The target is a putative GntR family transcriptional regulator from Amycolatopsis.

Target sequence: MIAAQIRRRIDDGELKPGDRVPSIRKIEVEWQVAHATATKALSILRAEGLVEGIAGSGTVVAGGPGDRVARGNPRERIVRAAIEIADADGLDAVSMRAIADRLHGAAMSIYHHVKGRSELVVLMAETALAGVVPVDDAPHGRSRLESAAQSLWRAYRRHPWLARLGLDALRSVSPMVEYKEYVKCELIGRGADPVAVLRYHLLLHGLVRGLVANLFGEESASGASWWFDGEEKDLANEADDIFALGLRGLLDGLASGRVNKAKGRETR

Starting minibinder: SAQHQRDYQQLKRMLRRAVREGEVDNAVDVLETLFDQYLKLVADGEGDDEDFEATVQEAESAAPPRLARRLRRKLEALRAAA

Every structure and every change in binding described here comes from computation, not measurement.

Trial 1: What do D7V and D36W do to the starting design?

Result: A large predicted loss. The binder's Asp7, in helix 1, lies against the target's Met108, while its Asp36, in helix 2, forms a salt bridge with the target's Arg97. Tryptophan cannot supply that negative charge, which may be part of the cost. The variant has no reliable docked position, and the two mutations cannot be judged separately.

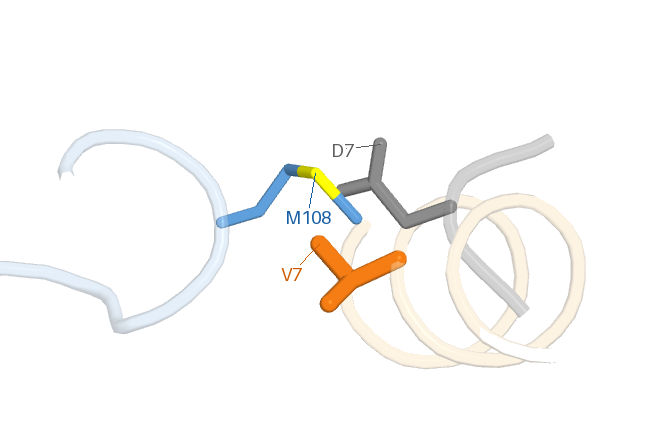
D7V beside the target's Met108, with the old side chain in gray, the new one in orange and target residues in blue. Throughout, dashed lines are the polar contacts of just the one model drawn; a bond that most other predictions lack is treated as absent in the text.

Trial 2: How does helix 2 respond to N26D and T33N?

Result: Computed binding goes up, and this variant becomes the incumbent. Like the asparagine before it, Asp26 touches the target's Gly116 and hydrogen-bonds to the backbone of Arg117, but it also bonds to Ser118, backbone included. A carboxylate is generally a good acceptor for backbone NH groups near the start of a helix. Thr33 rested against the target's Ala107 and Tyr111, whereas Asn33 leaves Ala107 and adds a hydrogen bond to Tyr111.

The binder's Asp29 changes partners too, giving up its salt bridge with Arg117 for hydrogen bonds to Tyr111 and the Met96 backbone. This richer network plausibly explains the gain, though neither mutation can claim it alone.

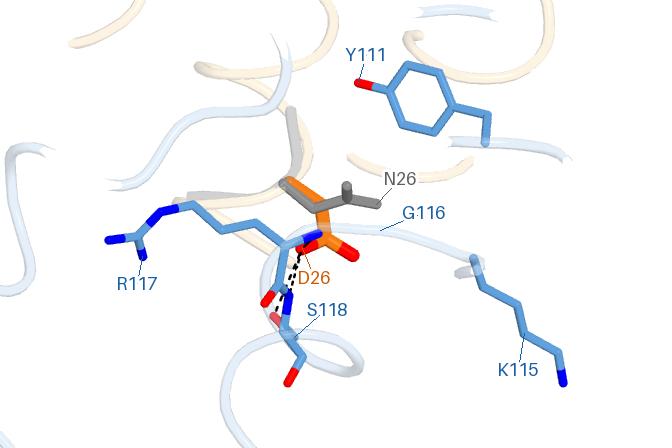
N26D with the target's Tyr111, Lys115, Gly116, Arg117 and Ser118.

Trial 3: What happens with D25A and E32S?

Result: The calculation strongly disfavors the pair. In the incumbent, these two helix 2 acids form salt bridges, Asp25 with the target's Arg117 and Glu32 with its Arg97. Short, neutral replacements can make neither, and losing both at once may be why the model can no longer place the binder with confidence.

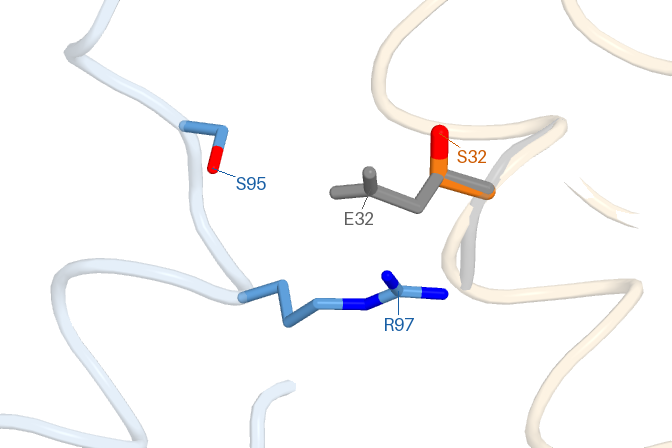
E32S near the target's Ser95 and Arg97.

Trial 4: And D7N with M14G, both in helix 1?

Result: Predicted affinity is much lower. Asparagine is close in size to Asp7, the binder residue beside the target's Met108. Glycine is a more drastic change, removing the side chain that lay against the target's Tyr111 and tending to loosen helices. That makes M14G the likelier culprit, but with no dependable pose this remains an inference.

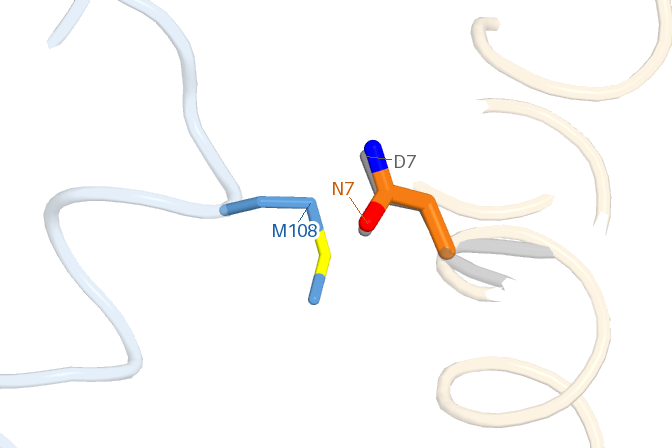
D7N next to the target's Met108.

Trial 5: How do M14K and D29S fare?

Result: Computed binding falls sharply, and no clear binding mode emerges. Lysine puts a charge where the binder's Met14 offered a nonpolar surface to the target's Tyr111. Serine is probably too short to do the work of Asp29, which touches the target's Ser95 and hydrogen-bonds to both Tyr111 and the Met96 backbone. Either mutation could be responsible.

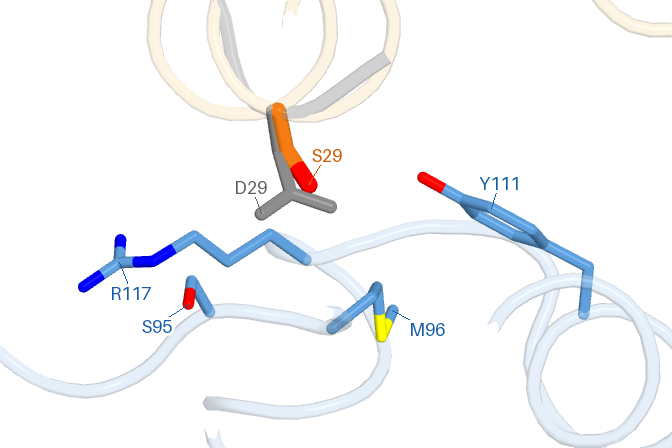
D29S among the target's Ser95, Met96, Tyr111 and Arg117.

Trial 6: What comes of L11F and E32Q?

Result: A predicted gain, so both mutations join the incumbent. In helix 1, Leu11 was reaching only the target's Met108, while the larger Phe11 meets Tyr111 as well. An aromatic ring is a natural partner for both methionine and tyrosine. In helix 2, Gln32 gives up the salt bridge with the target's Arg97 but stays against that residue and hydrogen-bonds to Ser95. The binder's Asn33 also packs less closely on Tyr111.

The credit cannot be divided, but position 32 evidently does not need a charge in this setting.

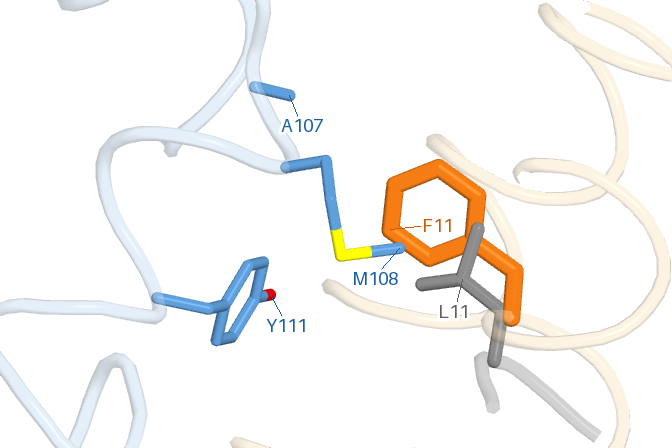
L11F with the target's Ala107, Met108 and Tyr111.

Trial 7: What is the effect of K40E and A62G?

Result: The calculation favors this variant, and it takes over as the incumbent. Position 40 is in the binder's helix 2 and position 62 in helix 3, and neither makes a lasting contact with the target before or after. The contacts therefore do not explain the gain. A shift in overall charge or in the binder's own shape is possible, but speculative.

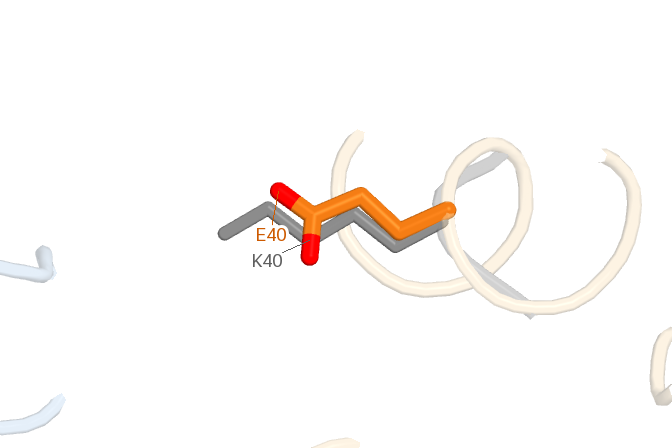
K40E, with no target residue near enough to be drawn.

Trial 8: What about D7L and Q10V?

Result: Predicted affinity drops steeply. The binder's Asp7 and Gln10 both lie against the target's Met108, so nonpolar replacements might seem a good match, yet the variant finds no convincing place on the target. Perhaps these positions are partly exposed and better served by polar groups. Valine is also a relatively poor helix former.

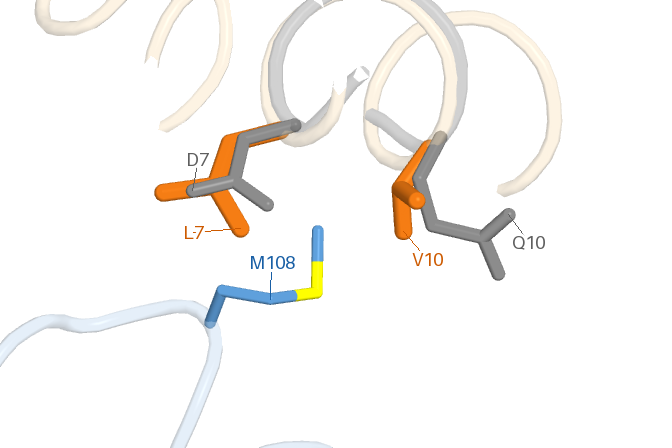
D7L and Q10V beside the target's Met108.

Trial 9: How does the design take D26N and L78Q?

Result: It suffers a large predicted loss. The contacts offer no explanation, since the binder's Asn26 keeps the same ties to the target's Gly116, Arg117 and Ser118, and position 78, in helix 4, only grazes Arg97 either way. A neutral amide may make weaker hydrogen bonds than a carboxylate, or Leu78 may help hold the binder's fold together.

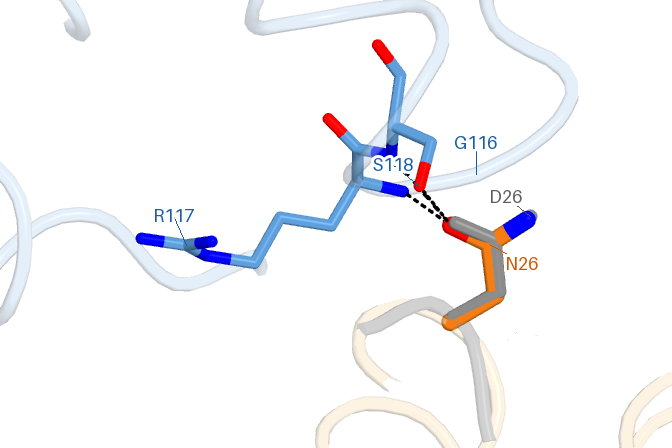
D26N with the target's Gly116, Arg117 and Ser118.

Trial 10: What follows from D26A and N33L?

Result: Computed binding goes far down. Alanine cannot reproduce the side-chain hydrogen bonds of the binder's Asp26 around the target's Arg117 and Ser118, and leucine cannot replace the bond from Asn33 to Tyr111. The modelled complex becomes uncertain, which fits the idea that these polar links help position helix 2.

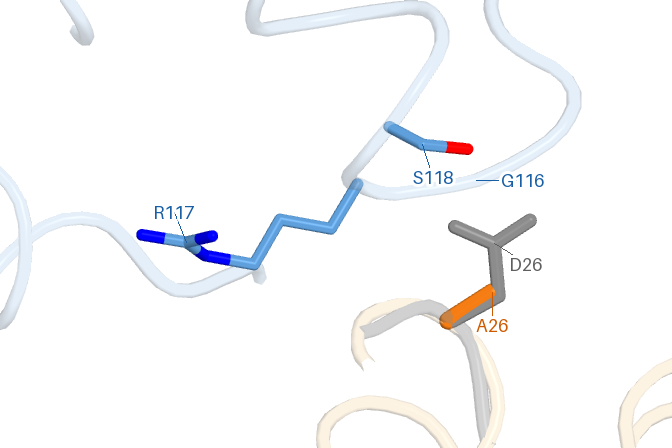
D26A near the target's Gly116, Arg117 and Ser118.

Trial 11: Where do M14Y and R17K lead?

Result: Predicted affinity is lower. In helix 1, Tyr14 meets the target's Met108 and Tyr111, just as Met14 does in the incumbent. Arg17 only brushed the target's Lys115, Lys17 has no regular partner, and the binder's Asp36 gains some packing against Arg97. These small differences do not clearly account for the loss, though a rigid ring may fit less comfortably than flexible methionine.

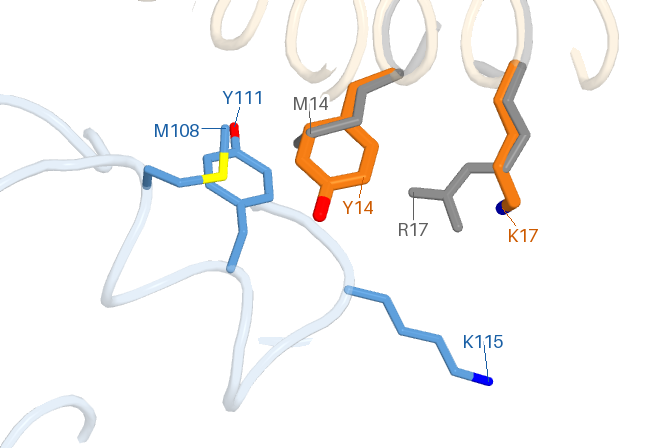
M14Y and R17K with the target's Met108, Tyr111 and Lys115.

Trial 12: What do D29E and Q32P do in helix 2?

Result: The pair is heavily disfavored by the calculation, which yields no trustworthy complex. Glutamate keeps the charge of Asp29, but its extra carbon may misalign the hydrogen bonds to the target's Tyr111 and Met96 backbone. Proline removes the Gln32 side chain that lay along Arg97 and tends to kink helices, so it could explain the loss by itself.

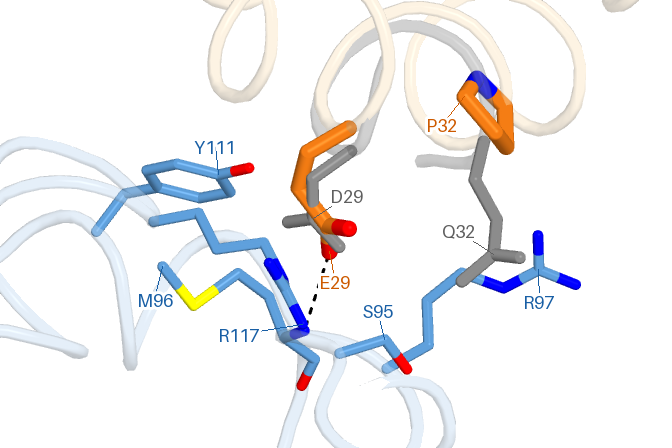
D29E and Q32P among the target's Ser95, Met96, Arg97, Tyr111 and Arg117.

Trial 13: How does helix 1 handle R6L and M14G?

Result: A large predicted loss, with the binder's placement left in doubt. Its Arg6 has no steady partner on the target, whereas Met14 touches both Met108 and Tyr111. Glycine at position 14 has now accompanied a steep drop alongside two different mutations, which strengthens the suspicion that this side chain matters.

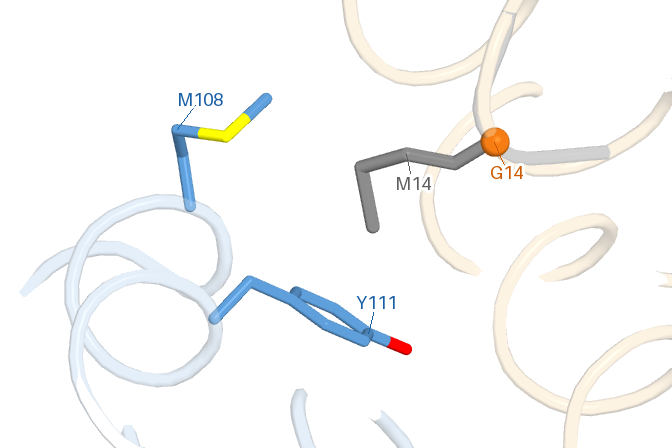
M14G beside the target's Met108 and Tyr111.

Trial 14: What changes with F11M and M14S?

Result: Predicted affinity is far lower. The binder's Phe11 and Met14 together cover the target's Met108 and Tyr111. Methionine keeps position 11 nonpolar but lacks the ring, and serine leaves position 14 small and polar. Thinning this hydrophobic patch may be why the model settles on no firm pose.

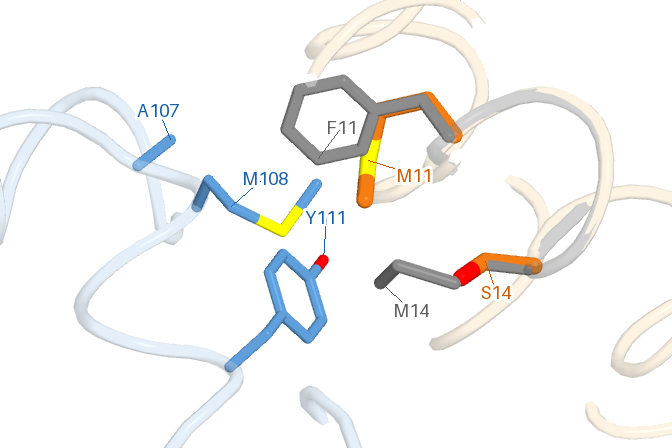
F11M and M14S with the target's Ala107, Met108 and Tyr111.

The best design overall is the one from trial 7, carrying L11F, N26D, E32Q, T33N, K40E and A62G. Its predicted binding is far better than the starting design's, and its interface is modelled with confidence.

Final sequence: SAQHQRDYQQFKRMLRRAVREGEVDDAVDVLQNLFDQYLELVADGEGDDEDFEATVQEAESGAPPRLARRLRRKLEALRAAA

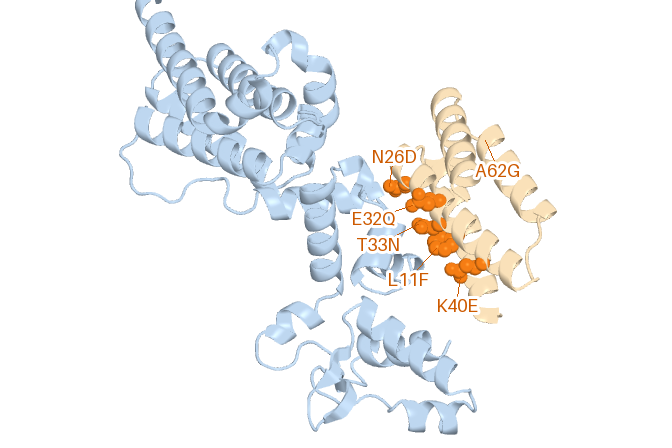
The final complex, with the target in pale blue, the binder in pale orange and side chains that differ from the start as orange spheres.

So what does this target want? Mutations came in pairs, so preferences at single positions are inferred. The predictions favor nonpolar cover for the target's Met108 and Tyr111, supplied by the binder's Phe11 and Met14, with Val30 also against Tyr111 and the polar Asp7 and Gln10 beside Met108.

Along helix 2, they favor well-placed polar groups. Asp26 bonds to the target's Arg117 backbone and Ser118, Asp29 to the Met96 backbone and Tyr111, and Asn33 to Tyr111. Asp25 and Asp36 pair with Arg117 and Arg97 respectively, while a neutral glutamine serves at position 32.

The predictions argue against small, charged or aromatic replacements for Met14, proline in helix 2, and nonpolar swaps at positions 7 and 10. They also counsel leaving the acids at 25, 26, 29 and 36 alone, since even conservative changes at 26 and 29 came with large computed losses.